Scientist: The surface this binder covers is mostly beta strands, on a thioesterase domain-containing protein from Paenibacillaceae.

The target sequence is: MDDVNEQGEAVRAPAGNAPQSTGTFWDWIGCEWTEGTEGRVTVSLTVKPRHLNHIGIVHGGVYATLIDSAMGLAVMRSRPDHAVVTTNLNMHYVAPAAIGKLMVTAEIVHASRKLVTAQAKAFGEGGALCALGTGTFRVMEKQGG

The starting minibinder, 70 residues long, is: NEVEELVEYYLKKVRENAGDPEEARRLAYEAKRRLAEMFEEAVSEGDEEQVRLAFKGVMKFDRVLEELSQ

Structure prediction before any mutation:
């Protein structure tokens, strides 16, 4: 296992399986993600006018998409040979954000063979917490797998 | 500060590769990936200043990438 640099740091590949995400809701929203340490994922979004509600702040559905996606990606990375579907999503909207950048980090909180619980936090510019969420995910067999 | 040192290192690398836009972009994406990892760790540890600095660093390289795409 000699895939570390001279400083002992792991050399990590770029983010996930982008080709499978083309043309999906994820892609349409404009999300990016990077692989984090085990059990964690970072998702980001450059906020555009299409992400805003009538009063010019980020739509609650956009936060939900980012947080659900970040948690789901963390679960999929822990279960690469399985399908993962959201069975519960709970959201708390703490502060508004507008044009700019959102960054979301997600992590697994508890896992059993078929059920995984995760949490995520979304931050706006200045590092301000804007939303947090929890979710449960069912682990399912992939077709043919 | 570790975040600020990493930002300065990659800005220097990008500038050193100004004649090779594809390599400059690759370096900027690499910086963003490493900063995102620092962001995750800072959030997990509750280190608000490090969260702020890592977020700011990611935005810096967003601007670098935007400038490189003209």
């Amino acid at each position: 296992m000699d895939d570390v640099n001279e400083q002992g740091e792991a050399v990590r590949a770029p983010a996930g399986n982008a080709p499978q995400s083309t043309g999906t809701f994820w892609d349409w929203i404009g999300c990016e993600w990077t692989e984090g340490t085990e059990g964690r994922v970072t998702v980001s979004l450059t906020v555009k006018p299409r992400h805003l509600n009538h009063i010019g702040i980020v739509h609650g559905g956009v936060y939900a998409t980012l947080i659900d996606s970040a948690m789901g990606l963390a679960v999929m990375r822990s279960r690469p040979d399985h399908a993962v579907v959201t069975t519960n999503l709970n959201m708390h909207y703490v502060a508004p954000a507008a044009i700019g950048k959102l960054m979301v980090t997600a992590e697994i909180v508890h896992a059993s063979r078929k059920l995984v619980t995760a949490q995520a936090k979304a931050f706006g510019e200045g590092g301000a917490l804007c939303a947090l969420g929890t979710g449960t995910f069912r682990v399912m067999e992939k077709q043919g797998g | 500060n570790e975040v600020e040192e990493l930002v300065e290192y990659y800005l220097k690398k990008v500038r050193e590769n100004a004649g090779d836009p594809e390599e400059a972009r690759r370096l900027a994406y690499e910086a963003k990936r490493r900063l995102a990892e620092m962001f995750e760790e800072a959030v997990s540890e509750g280190d608000e200043e490090q969260v702020r600095l890592a977020f700011k660093g990611v935005m810096k390289f967003d601007r670098v990438l935007e400038e490189l795409s003209q």

How do they meet?

Colleague: The binder's second and third helices lie against those strands. Every structure and outcome here reflects how a prediction model sees the interface, and none is a laboratory measurement. Each variant is built on and compared with the template, the best design so far.

Scientist: Binder R33, in helix 2, only grazes target T34. What does R33->A do?

Colleague: It ranks about the same, so the template stays. Alanine also just brushes T34, suggesting that the long side chain adds little.

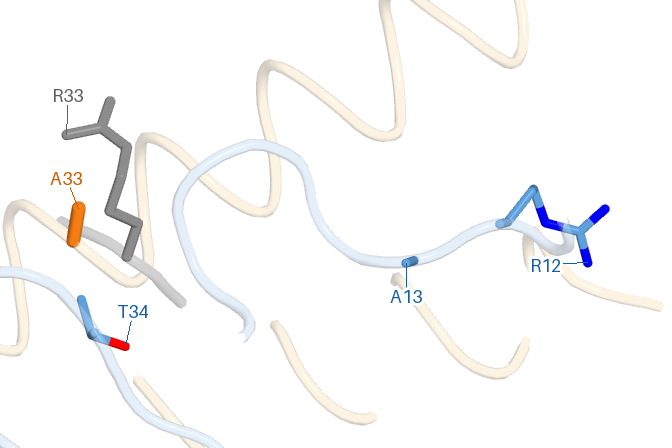
R33->A near target R12, A13 and T34, with the old side chain gray, the new one orange and target residues blue. The close-ups each come from a single predicted structure, whose polar contacts are dashed; some don't hold up in repeat predictions, and the text doesn't count them.

Scientist: On the same helix, S44 hydrogen-bonds to target R40. What about S44->R?

Colleague: Predicted binding is essentially unchanged, and serine stays. The arginine puts a positive charge beside target R40, while binder E40 gains a salt bridge to R40 and loses its hydrogen bond to the target's T37 backbone. These effects may cancel.

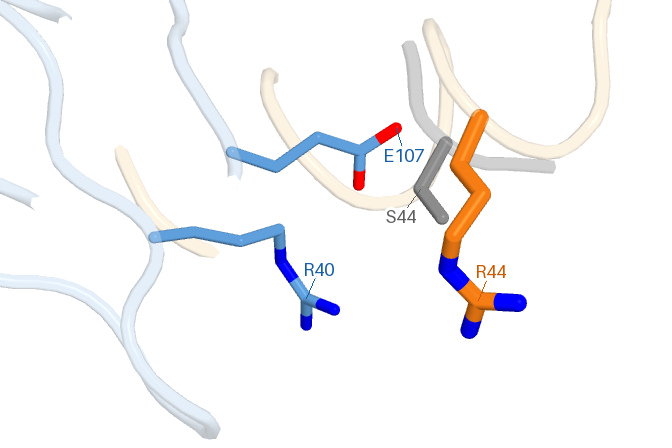
S44->R with target R40 and E107.

Scientist: V43, also in helix 2, rests against target T105 and F123. How does V43->L fare?

Colleague: It ranks worse and is dropped. Leucine touches F123 but not T105, and the binder shifts. Some contacts form, but binder K32 loses its salt bridge to target E32, and binder V51 leaves F123. The larger side chain probably doesn't fit the original arrangement.

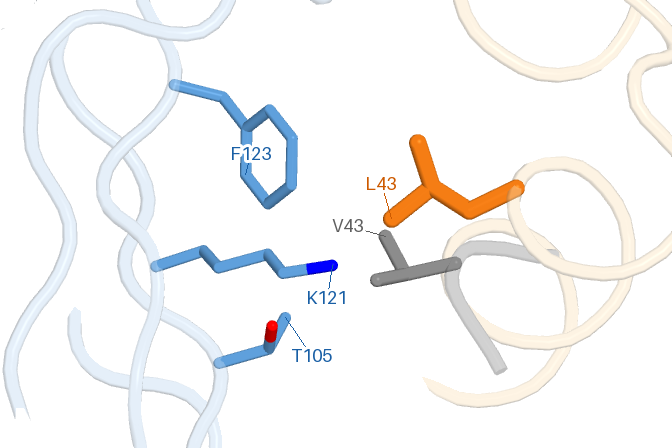
V43->L with target T105, K121 and F123.

Scientist: A turn away, binder F39 sits on target M103, T105 and F123. And F39->Y?

Colleague: By the model, that variant is far less likely to bind, so phenylalanine stays. No reliable placement emerges, leaving no contacts to read. Burying a hydroxyl on this largely nonpolar patch may be costly.

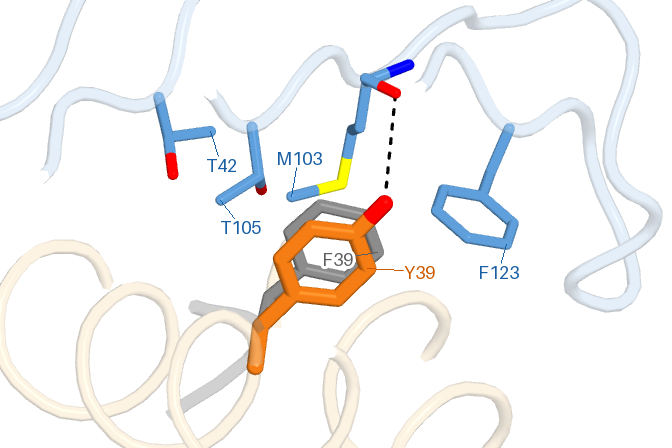
F39->Y with target T42, M103, T105 and F123.

Scientist: Take F39->L + E40->D + E41->R. Binder F39 covers that patch, E40 hydrogen-bonds to target T37 and T42 and leans on R40, and E41 skims R40.

Colleague: The combination ranks far worse and is discarded. The model cannot place the binder with confidence. Losing the ring, shortening the acid or putting positive charge near target R40 could each hurt, but this variant can't separate them.

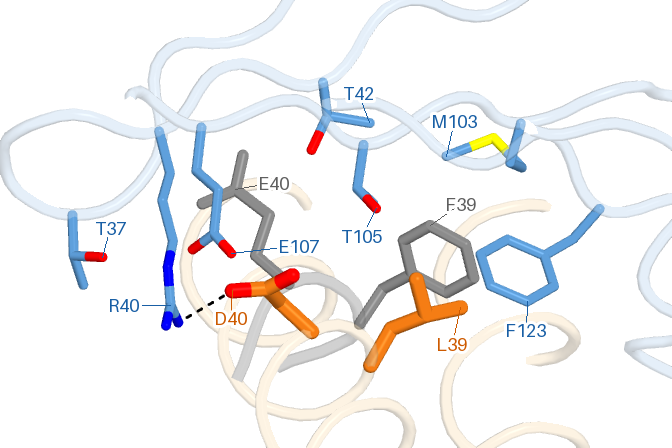
E40->D + F39->L with target T37, R40, T42, M103, T105, E107 and F123.

Scientist: What if binder S44, with its hydrogen bond to target R40, changes by S44->H?

Colleague: This is predicted to bind better and becomes the template. Histidine lies against target R40 and hydrogen-bonds to both R40 and E107, while binder E41 gains a salt bridge to R40. The polar ring seems to span two partners where serine reaches one.

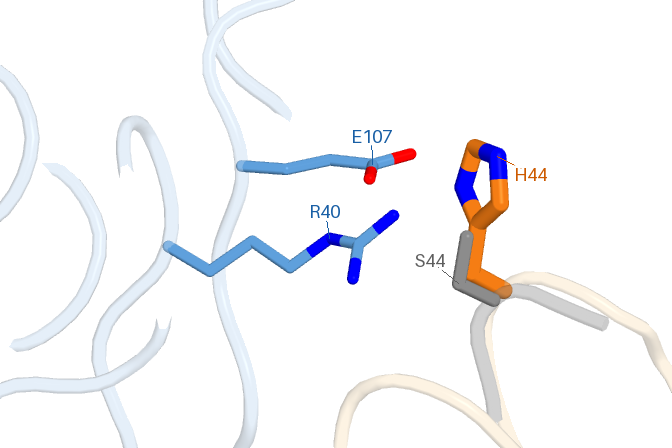
S44->H with target R40 and E107.

Scientist: In helix 3, F55 contacts target K101, M103, F123, G124 and E125. What happens with F55->L?

Colleague: The ranking hardly moves, so the template keeps F55. Leucine reaches the same residues, suggesting that aromaticity isn't essential. Elsewhere the binder gains some packing, but its H44 loses the hydrogen bond to target E107.

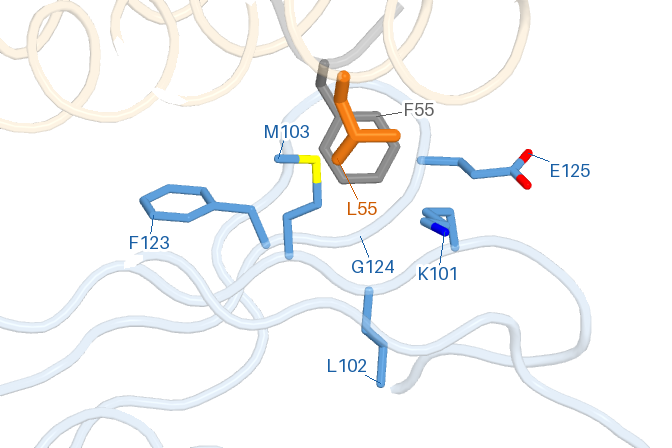
F55->L with target K101, L102, M103, F123, G124 and E125.

Scientist: Y29, in helix 2, touches target A13 and P14. Does Y29->F matter?

Colleague: It comes out level and isn't kept. The ring meets target V4 instead, and binder K32 loses its bridge to target E32. The hydroxyl appears dispensable.

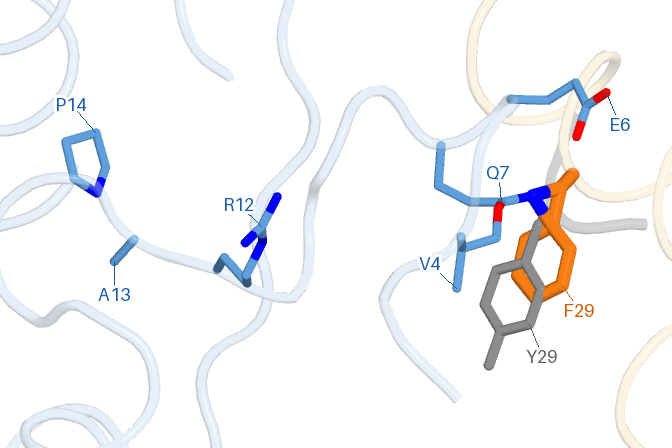
Y29->F with target V4, E6, Q7, R12, A13 and P14.

Scientist: D62, in helix 3, forms a salt bridge with target K101. What comes of D62->S?

Colleague: The model makes it less likely to bind, so aspartate stays. Serine has no lasting contact with the target, and losing the charge pair is the likely cost.

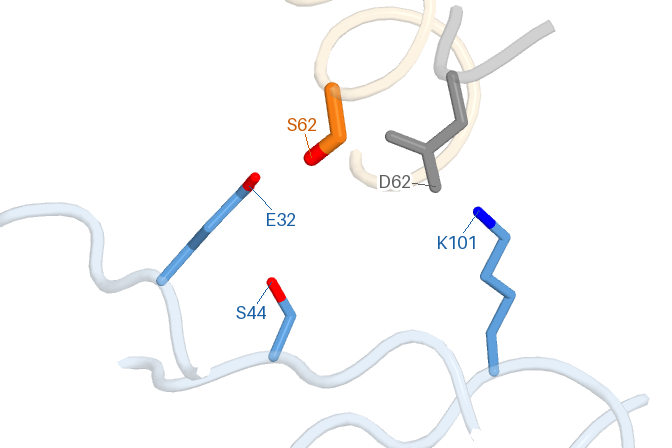
D62->S with the target's E32, S44 and K101.

Scientist: Nearby, binder V58 presses on target M103. How about V58->I?

Colleague: Predicted binding is worse, and valine remains. Isoleucine still meets M103, but the bridge from binder K32 to target E32 disappears. That also happens with Y29->F at no evident cost, so the contacts don't really explain this result.

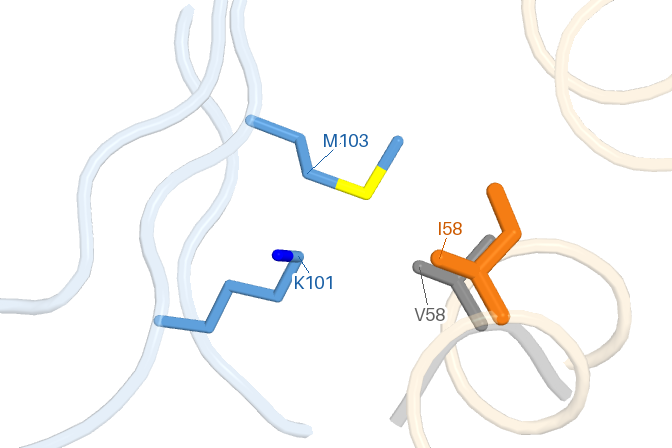
V58->I with target K101 and M103.

Scientist: Consider A36->T + V51->I + M59->V, across both helices. Binder A36 touches target T42, V51 touches F123, and M59 touches K101 and E125.

Colleague: Together they rank better, and all three enter the template. T36 adds target T34 to its contacts, I51 adds G127, and V59 keeps only K101. Binder E40 and F55 also gain contacts, though K32 loses its salt bridge. A closer overall fit may be responsible, but no single substitution can take the credit.

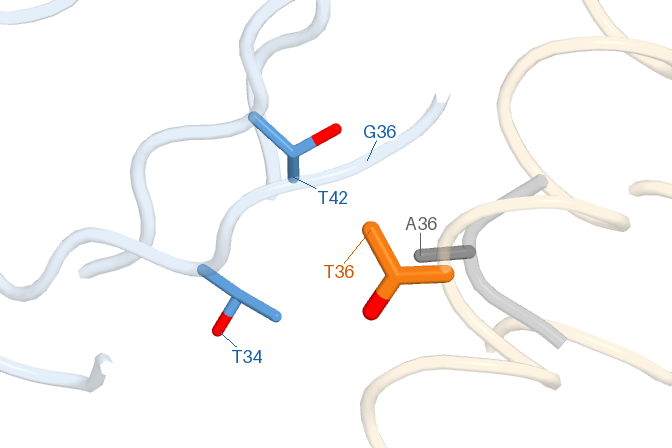
A36->T with target T34, G36 and T42.

Scientist: E2, at the start of helix 1, has no consistent target contact. What does E2->P change?

Colleague: Nothing appreciable in the ranking, and the template stands. Proline doesn't engage the target either. It is often tolerated in a helix's first turn, which may apply here.

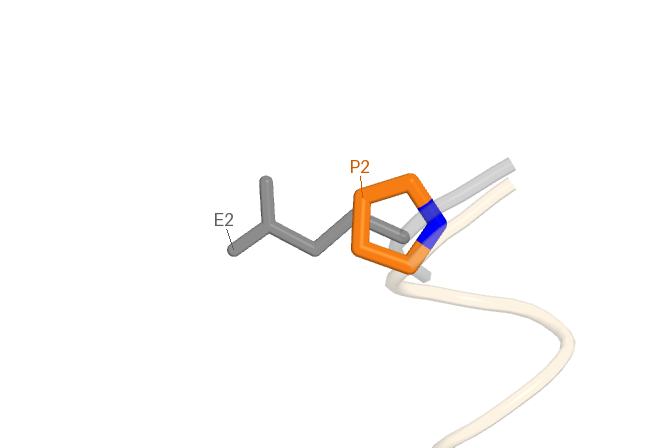
E2->P, with no target residue near enough to draw.

Scientist: Binder F55 now touches target G127 along with its earlier partners. And F55->H?

Colleague: It is about as likely to bind, by the model, so F55 stays. Histidine gives up target F123 and G127 but hydrogen-bonds to the backbone of K101 and G124, and binder K32 regains its bridge. Polar contacts may make up for the lost packing.

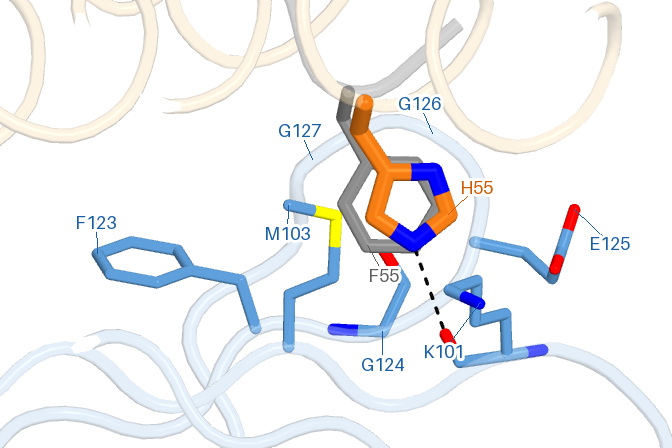
F55->H with target K101, M103 and F123 through G127.

Scientist: Binder E40 lies against target G36 and R40 and hydrogen-bonds to T37 and T42. How does E40->M do?

Colleague: It is more likely to bind, by the model, and becomes the template. The hydrogen bonds go, and methionine settles along target G36, R40, V41 and T42. A flexible nonpolar chain may fit these strands without the cost of stripping water from a charge.

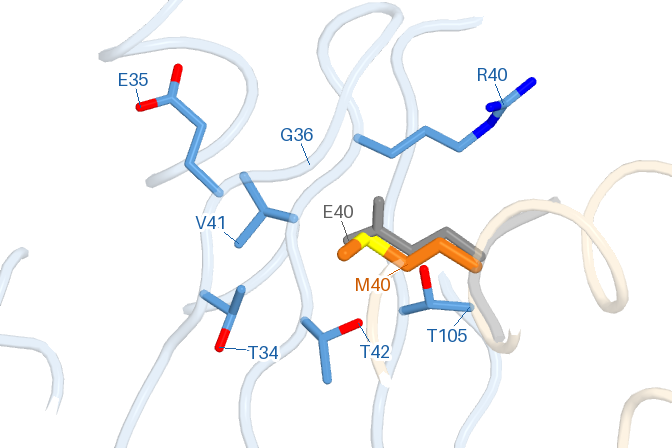
E40->M with target T34, E35, G36, R40, V41, T42 and T105.

Scientist: In this template, F55 contacts target K101, M103, F123, G124 and G127. What about F55->D?

Colleague: It is predicted to bind far worse and is rejected. Aspartate makes only a hydrogen bond to the backbone of target G126. Leucine and histidine both keep contact with K101 and M103, so a short, charged side chain probably can't cover this patch.

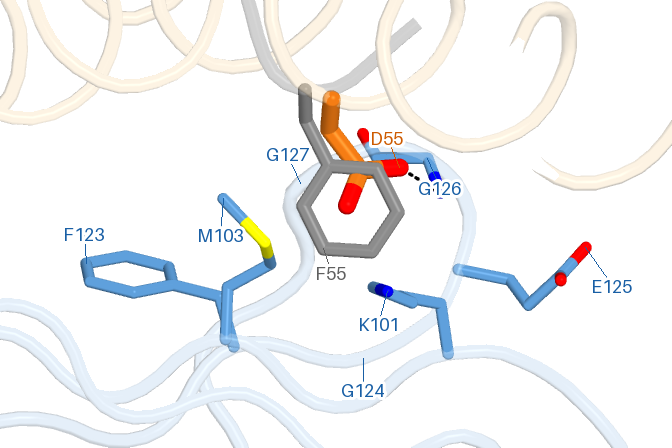
F55->D with target K101, M103 and F123 through G127.

Scientist: Binder E41 has its salt bridge to target R40. What follows from E41->S?

Colleague: The two designs rank about equally, and E41 is retained. Serine scarcely reaches R40. The bridge seems to add little, perhaps because binder M40 and H44 already engage that arginine.

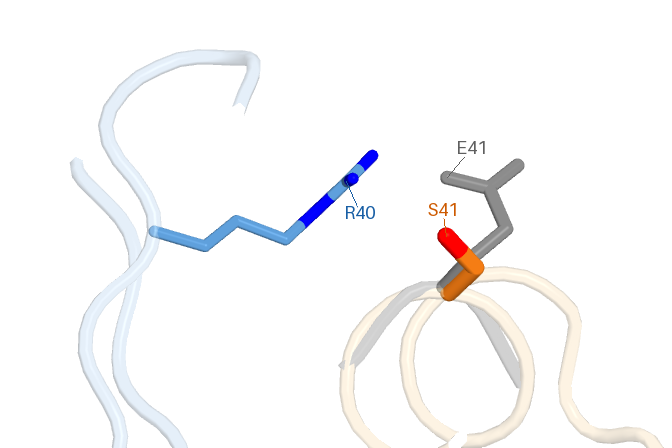
E41->S with target R40.

Scientist: Which design comes out best overall?

Colleague: The one carrying A36->T + E40->M + S44->H + V51->I + M59->V. It ranks far better than the start, and its interface is predicted with confidence.

Its sequence is: NEVEELVEYYLKKVRENAGDPEEARRLAYEAKRRLTEMFMEAVHEGDEEQIRLAFKGVVKFDRVLEELSQ

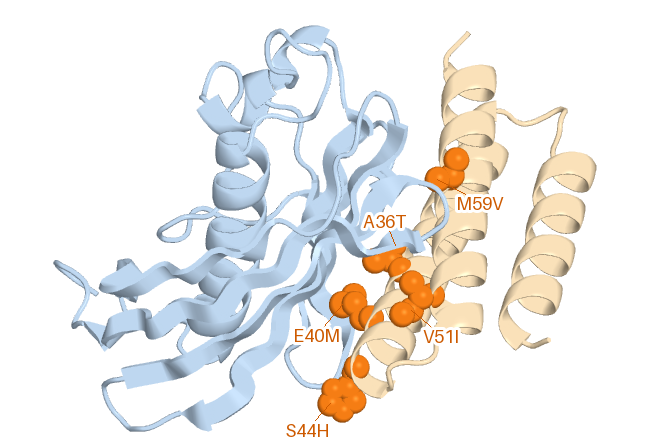
The final complex, with the target pale blue, the binder pale orange and side chains that differ from the start as orange spheres.

Scientist: So what does this target want from a binder?

Colleague: The predictions favor closely fitted nonpolar side chains over target M103, T105 and F123, supplied by binder F39, V43 and V58. Binder position 55 needs enough bulk to cover target K101 and M103, with phenylalanine, leucine and histidine ranking alike.

Around that core, they favor methionine at binder position 40, histidine at 44 to link target R40 and E107, and aspartate at 62 to pair with target K101. Binder T36, I51 and V59 are supported only as a group.

They argue against tyrosine at 39 and aspartate at 55 most strongly, along with F39->L + E40->D + E41->R. They also disfavor enlarging V43 to leucine or V58 to isoleucine, and trading D62 for serine. Salt bridges need judging individually, since the one from binder D62 appears to matter and the one from E41 hardly does.